# Fitting an antibody to a charged helix and its neighboring loops

The surface this antibody covers includes a helix studded with charged side chains, the polar loop leading into it, and a loop rich in alanine and proline beside some strands. It belongs to a DUF7848 domain-containing protein from Streptomyces.

Target sequence: MTRRVFRYVPYVIAQDPTAAPEYTSRCVSGDETDCGAESGARSDPADVEEWQRRHTQDTRHTRYRRTFADYAVLNPVEER

Starting antibody Fv: VH: EVQLQQSGAELVKAGASVKLSCPASGLSITDHSLHWVKQRPEQGLEWIGRILPQHNFTKFDPKFQGKATITADTSSNTAYLQLSSLTSEDTAVYYCARRATFTTTYWGQGTTLTVSS VL: DIQMTQSSSSFSVSLGDRVTITCKATEDIDDYLAWYQQKPGSAPRLLISGADYLQTGVPSRFSGSGSGKDYTLSITSLQTEDVATYYCQQYENGDWTFGGGTKLEIK

A model of the two together, with the target as the first chain:
């Protein structure tokens, strides 16, 4: 019997070790429209925090929307 | 009162491996990067790599790929540096350093590693 | 990858001098620049972060300036305890790069 069967391949989902996680912050202070200033992507939360403090010192804006992102990779299980 | 209290000096034979520790007190190591830095006698500072324990993310300078492994145990609040296949080039002081808020960085006192033939 | 260059590996200095150490990055590092002091047998001591932010407990005779790719550490009225090696360091993307260091020596 020659049959072509869809082969189930189990995968492990892991964080991509070749890509740093991304942290960003956007100033959302303002009366009618958001300030809109952005930190840009940083790979450590301390660096975003440093940007926020500089921005607050310069503008007295105090409200920020933070975003975190990482990258995932699916690796087929080769053994076991 | 943040402290990075690095483990004591090590004397290890060439070809072996070693695991250096950096227990932290006064802050959690979970949410900011912890770095390892190498300094050979009479030489400058070399960045080895970092770990961000919250995401188990590590990154290394290309010169240390395959030589160094960085891990963290958040339950003991301790970071580790493992060095494999030791040679005389690995004889150095190794520092751990941890980014913190208020644009500051805390440094451990350093661990001296001597690799004997 | 970002490289950091310090223009001099050593300076011969006298007490009371004004000393200026420069550091150049290969890319704009957006003021993510630190200066360290290191004495033999000791860990590096952070003096300045964010290019110009003086750390607590660091004497006011130390100052930092610069932007973009070009940064400067200044020491006014050099004291005996300032004799050390000084390193610049970038930390813009979480990956660190150190300058080669500048050793101050008394004449």

Heavy-chain residues carry H:, light-chain residues carry L:, and target residues have no prefix. Numbering is sequential along each chain. Every structure, and every verdict on whether binding rises, falls or holds, comes from computation rather than experiment. Each variant is built on the working design, the best one so far, and compared with it.

## The helix and the loop leading into it

Q: H:D31 grazes the target's P45, L:D31 grazes R54, and L:G94 sits at the edge of S43 and D47. Is H:D31G/L:D31N/L:G94F something I'd regret ordering?

A: Probably; predicted binding gets worse. The variant has no reliable bound model. Phenylalanine may crowd a spot where glycine fits, but the three mutations can't be separated. The starting Fv remains the working design.

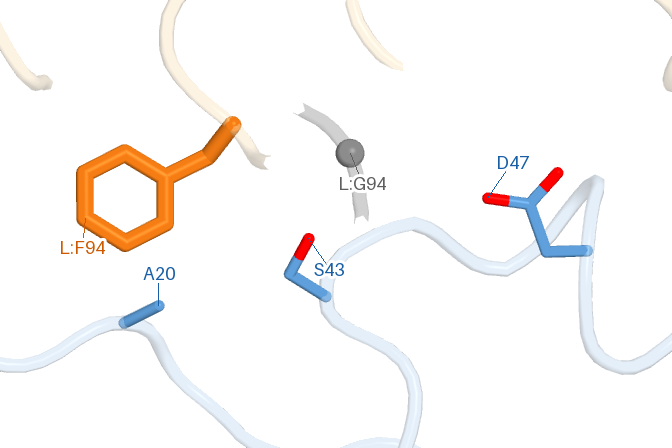
L:G94F near A20, S43 and D47, with the old side chain in gray, the new one in orange and target residues in blue. Each close-up shows one of several predicted models, with close polar atoms joined by dashes; a bond that most other predictions lack is treated as absent in the text.

Q: L:Y32 rests against R42, D47 and E50 and hydrogen-bonds to the backbone of D47. After L:Y32L, does the antibody bind more or less avidly?

A: Less avidly, the prediction says, with no convincing placement on the target. Leucine lacks both the flat ring and the hydroxyl, which likely suit this charged patch. The tyrosine stays.

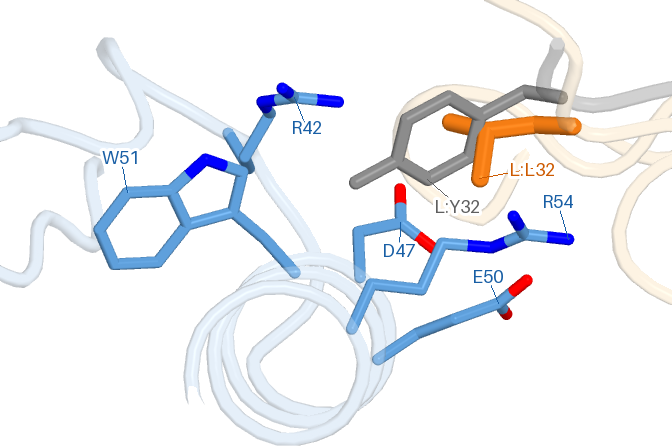
L:Y32L with the target's R42, D47, E50, W51 and R54.

Q: H:T101 brushes E49 and R53, while L:Y91 leans on E50 and hydrogen-bonds to it. Is H:T101I/L:Y91W a stronger binder than the working design?

A: No, it is predicted to be weaker, and is set aside. Its position on the target is uncertain. Tryptophan is bulkier and has no hydroxyl to offer E50, a plausible cost, though the isoleucine could also contribute.

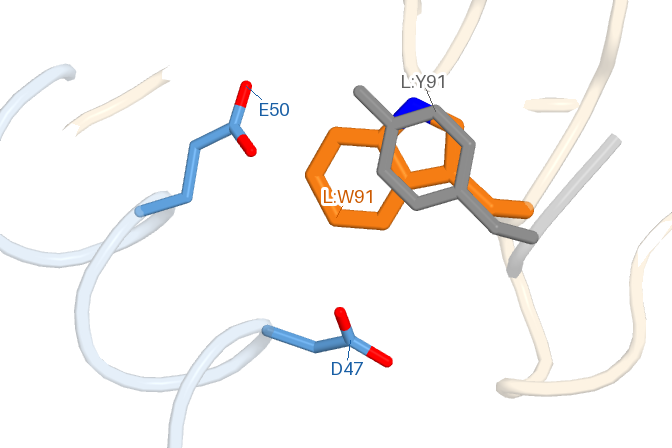
L:Y91W beside the target's D47 and E50.

Q: H:D31 lies at the fringe of P45, H:S33 hydrogen-bonds to D44, and H:R50 hydrogen-bonds to S43. Does H:D31F/H:S33Q/H:R50L hurt binding?

A: Yes, it hurts predicted binding, so the working design stands. No trustworthy complex emerges. Glutamine may overshoot D44, and leucine's side chain cannot hydrogen-bond to S43, but no single mutation can be blamed.

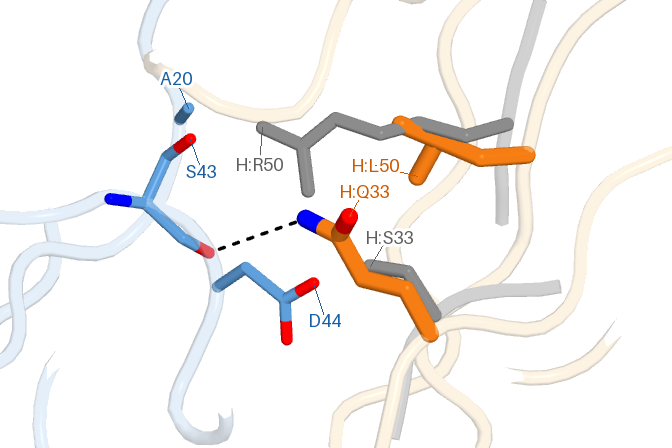
H:S33Q and H:R50L with the target's A20, S43 and D44.

Q: H:R99 lies against A46 and forms salt bridges with D47 and E50, while L:G94 skims S43 and D47. Does H:R99E/L:G94F leave affinity intact?

A: No, computed affinity drops, and both mutations are discarded. The binding mode is unresolved. Putting a negative charge beside acidic residues probably turns attraction into repulsion, although L:G94F also appeared in an earlier losing variant.

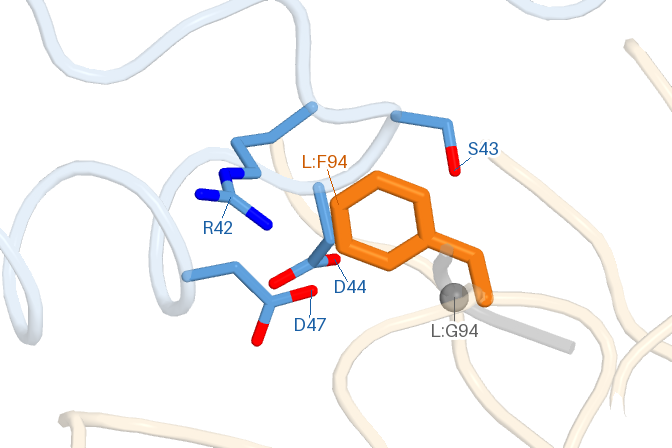
L:G94F near R42, S43, D44 and D47, with the variant laid onto the earlier design's pose.

## Along the helix

Q: L:D31 makes only glancing contact with R54. Would I regret ordering L:D31E?

A: Not really; predicted binding is about the same. The glutamate keeps the charge and adds reach, yet finds no lasting partner. This position seems peripheral, and the aspartate is retained.

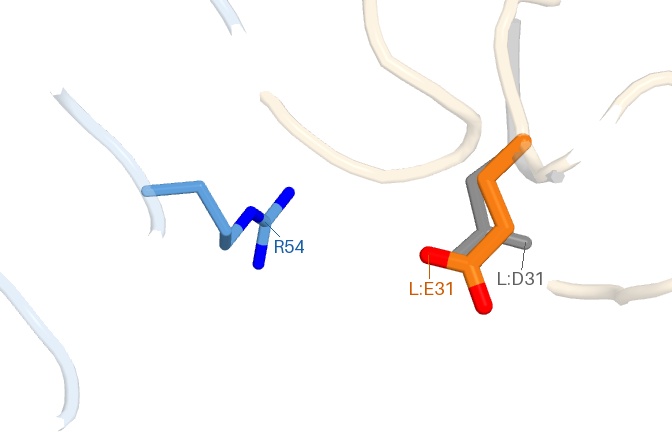
L:D31E beside the target's R54.

Q: H:T58 grazes P17, H:F102 rests on R53, and L:G50 just reaches E50 and R54. After H:T58S/H:F102Y/L:G50R, is binding more or less avid?

A: Less avid, it seems from the computation, which cannot settle on a complex. The first two changes are conservative, while the third puts a long, positive side chain near R54. That makes L:G50R a suspect, though an unproven one. None is kept.

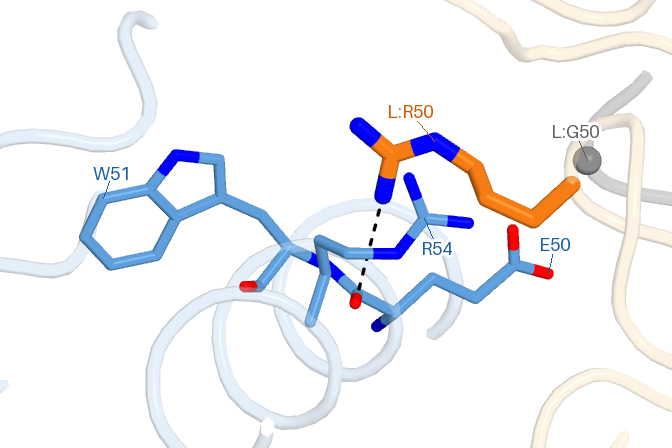
L:G50R with the target's E50, W51 and R54.

Q: H:T101 only brushes E49 and R53. Is H:T101Y a stronger binder than the working design?

A: No, the two are predicted to be roughly equivalent. The tyrosine settles against E49, and H:H55 picks up contact with Q15 and P21. A ring evidently fits, but the added contacts bring no clear benefit, so the working design is unchanged.

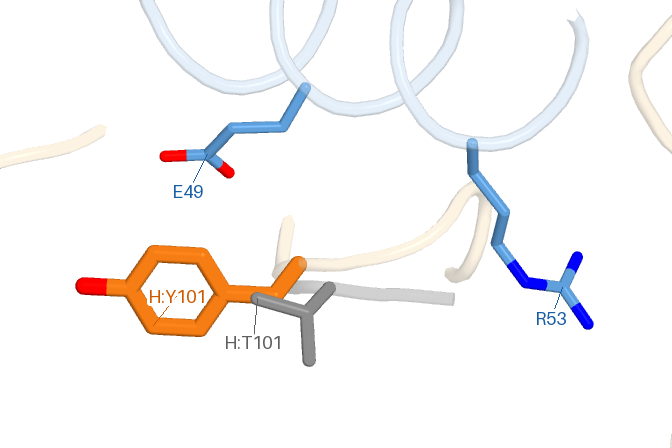
H:T101Y with the target's E49 and R53.

Q: H:H32 covers P45, A46 and E49 and hydrogen-bonds to E49. H:R99 touches A46 and pairs with D47 and E50. Does H:H32M/H:R99I hurt binding?

A: Yes, binding is expected to suffer, and the pair is dropped. There is no dependable bound structure. Both variants that remove H:R99 fare worse, which suggests its charge matters, though each carries a second mutation.

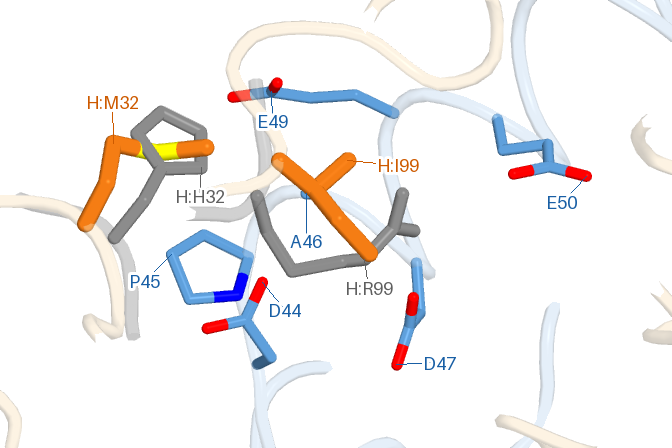
H:H32M and H:R99I near D44, P45, A46, D47, E49 and E50, with the variant laid onto the earlier design's pose.

Q: H:T101 skims E49 and R53, H:T103 sits against E50, and L:D52 has no stable contact with the target. Does H:T101Y/H:T103F/L:D52W leave affinity intact?

A: Predicted affinity actually increases, by a wide margin, and this becomes the working design. H:Y101 covers P45, A46 and E49, while H:F103 spreads over E50, R53 and R54. L:W52 has no consistent partner here.

Nearby, the backbone of H:F102 gains a hydrogen bond to E49, and H:H32 switches its hydrogen bond from E49 to D44. H:H55 picks up P21, while H:R50 loses its bond to the S43 backbone and H:L52 leaves P45.

Long charged side chains have greasy stems, and arginine stacks well against rings, so aromatics plausibly suit this helix. Since H:T101Y alone is neutral, the gain seems to need one or both of the other mutations.

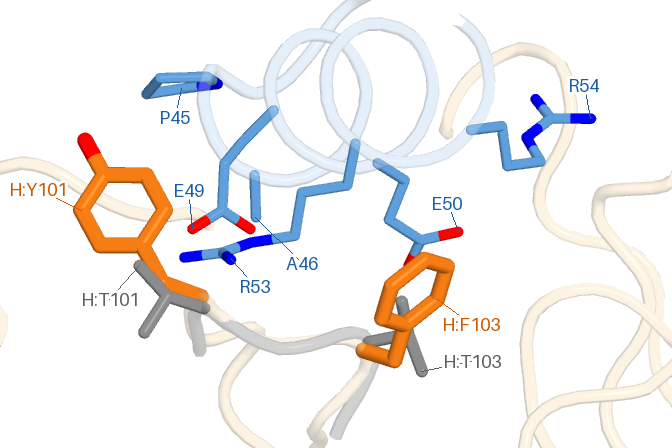
H:T103F and H:T101Y with the target's P45, A46, E49, E50, R53 and R54.

Q: H:H32 now hydrogen-bonds to D44 and rests on A46. Is H:H32G an order I'd regret?

A: No, it improves predicted binding and joins the working design. Glycine merely grazes D44. H:R99 gains contact with A46, H:H55 packs against Y23, and H:L52 moves from Y23 to S43, while L:N93 loses its backbone hydrogen bond to S43.

The contacts don't readily explain the gain. With H:Y101 also covering A46, removing the histidine may relieve crowding.

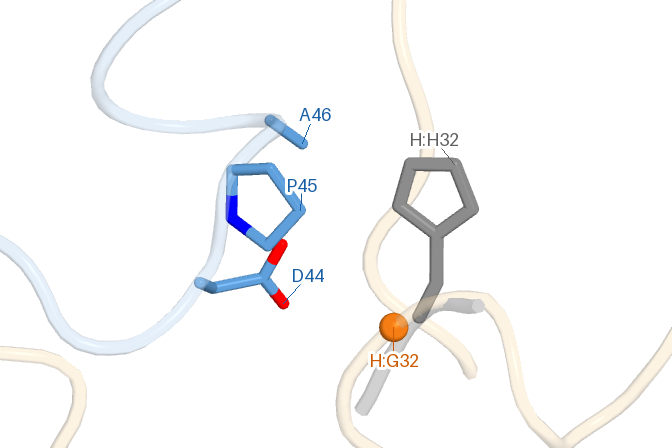
H:H32G with the target's D44, P45 and A46.

## The alanine-rich loop and its surroundings

Q: H:F57 lies on A19 and A20. L:Y32 contacts R42, D47, E50 and R54, hydrogen-bonding to R54 and the D47 backbone, and L:Y91 packs against and hydrogen-bonds to E50. After H:F57I/L:Y32L/L:Y91F, does the antibody bind more or less avidly?

A: Far less avidly, by prediction, with no credible bound model. The variant gives up rings on both the loop and the helix, along with both tyrosine hydroxyls. L:Y32L already loses on its own and likely contributes here. All three are rejected.

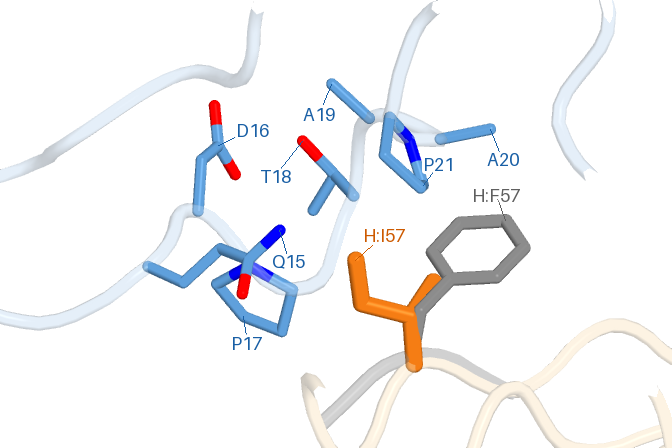
H:F57I beside Q15, D16, P17, T18, A19, A20 and P21, with the variant laid onto the earlier design's pose.

Q: H:L52 touches P21 and S43, and H:F57 covers A19 and A20. Is H:L52F/H:F57L stronger than the working design?

A: No, it is modelled as weaker and is not adopted. H:F52 reaches Y23 and P45, while H:L57 contacts P17 and P21 instead of the alanines. H:R50 loses its hydrogen bond to S43, and H:H55 its packing on Y23. The pair's overall composition is unchanged, so where the ring sits appears to matter.

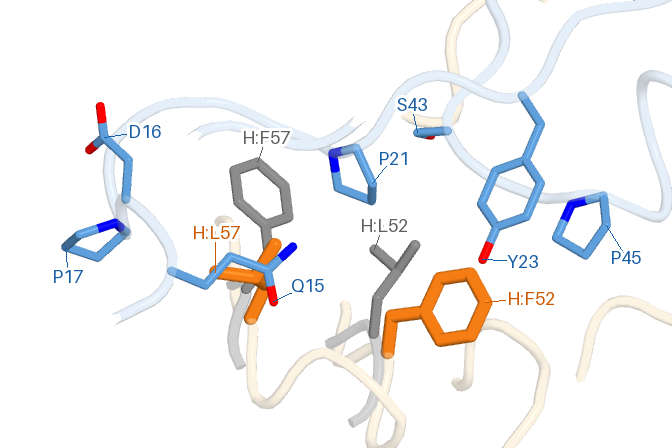
H:F57L and H:L52F with the target's Q15, D16, P17, P21, Y23, S43 and P45.

Q: H:R50 hydrogen-bonds to S43. H:H55 sits among Q15, P21, Y23 and F68 and hydrogen-bonds to Y23. Does H:R50K/H:H55F hurt binding?

A: No, it is predicted to help, and both mutations enter the working design. H:K50 keeps a hydrogen bond to S43. H:F55 gives up Y23 but holds Q15, P21 and F68 and reaches D70. H:S33 adds packing on D44, H:F57 on T18 and L:D31 on R54, while H:L52 leaves S43 and L:Y32 loses its bond to R54.

A nonpolar ring may suit the proline and phenylalanine better than histidine does, though the lysine could share the credit.

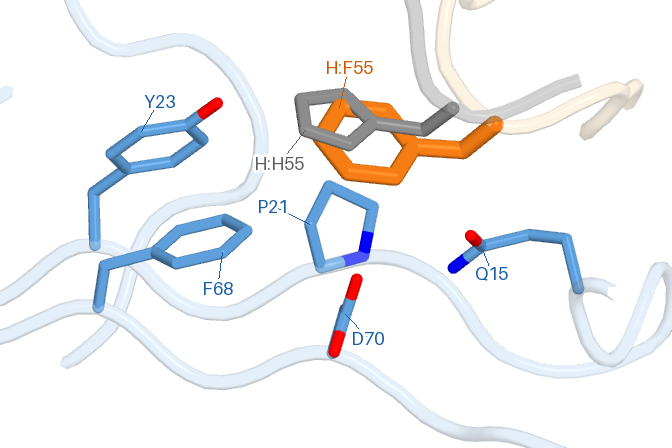
H:H55F with the target's Q15, P21, Y23, F68 and D70.

Q: H:F57 now spans T18, A19 and A20. Does H:F57A leave affinity intact?

A: No, predicted affinity drops. Alanine makes no lasting contact, and the return of H:L52 to S43 and of the hydrogen bond from L:Y32 to R54 does not compensate. These small target residues likely need a broad side chain to cover them. The phenylalanine stays.

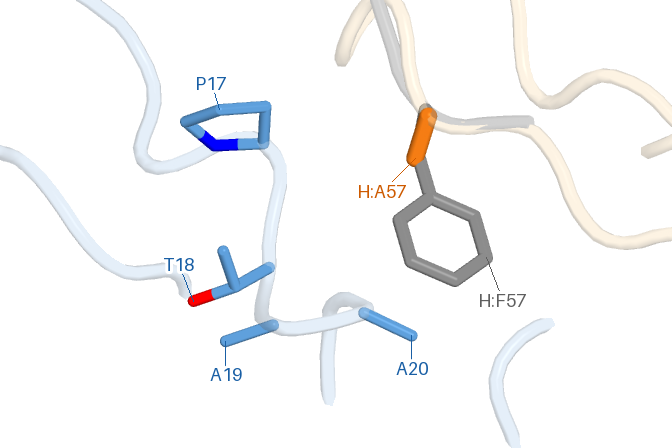
H:F57A with the target's P17, T18, A19 and A20.

## The whole interface

The best design carries H:H32G/H:R50K/H:H55F/H:T101Y/H:T103F/L:D52W. It is predicted to bind far better than the starting Fv, and its interface is modelled with confidence.

Final sequence: VH: EVQLQQSGAELVKAGASVKLSCPASGLSITDGSLHWVKQRPEQGLEWIGKILPQFNFTKFDPKFQGKATITADTSSNTAYLQLSSLTSEDTAVYYCARRAYFFTTYWGQGTTLTVSS VL: DIQMTQSSSSFSVSLGDRVTITCKATEDIDDYLAWYQQKPGSAPRLLISGAWYLQTGVPSRFSGSGSGKDYTLSITSLQTEDVATYYCQQYENGDWTFGGGTKLEIK

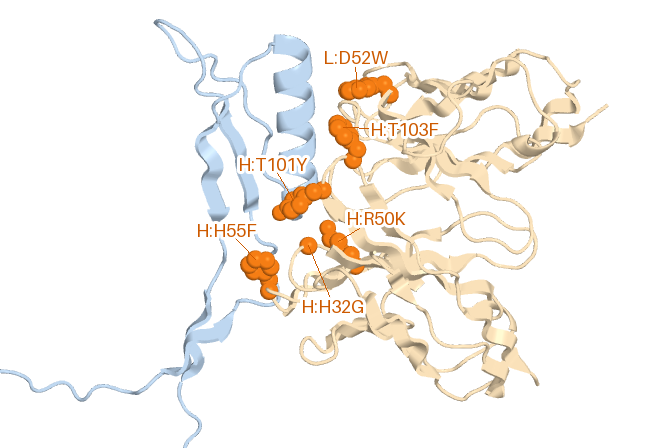
The final complex, with the target in pale blue, the antibody in pale orange and side chains that differ from the start as orange spheres.

On the helix, the predictions favor aromatic cover around a well-placed positive charge. H:Y101, H:F102 and H:F103 lie along the face from P45 to R54, while H:R99 pairs with D47 and E50. L:Y32 and L:Y91 supply both rings and hydrogen bonds. L:W52 reaches Q57 in the final model, though its own contribution is untested.

On the loop before the helix, they favor polar partners: H:S33 for D44, H:K50 for S43 and L:E92 for R42. Glycine beats histidine at H:32 once the CDR-H3 rings are in place. Around the alanine-rich loop they favor nonpolar side chains, with H:F57 over T18 to A20, H:L52 on P21 and H:F55 against P21 and F68.

The clearest things to avoid are leucine at L:32 and alanine at H:57, each predicted to weaken binding on its own. Combined mutations also argue, less firmly, against removing the charge at H:99, replacing L:Y91, or putting large side chains at L:G50 and L:G94.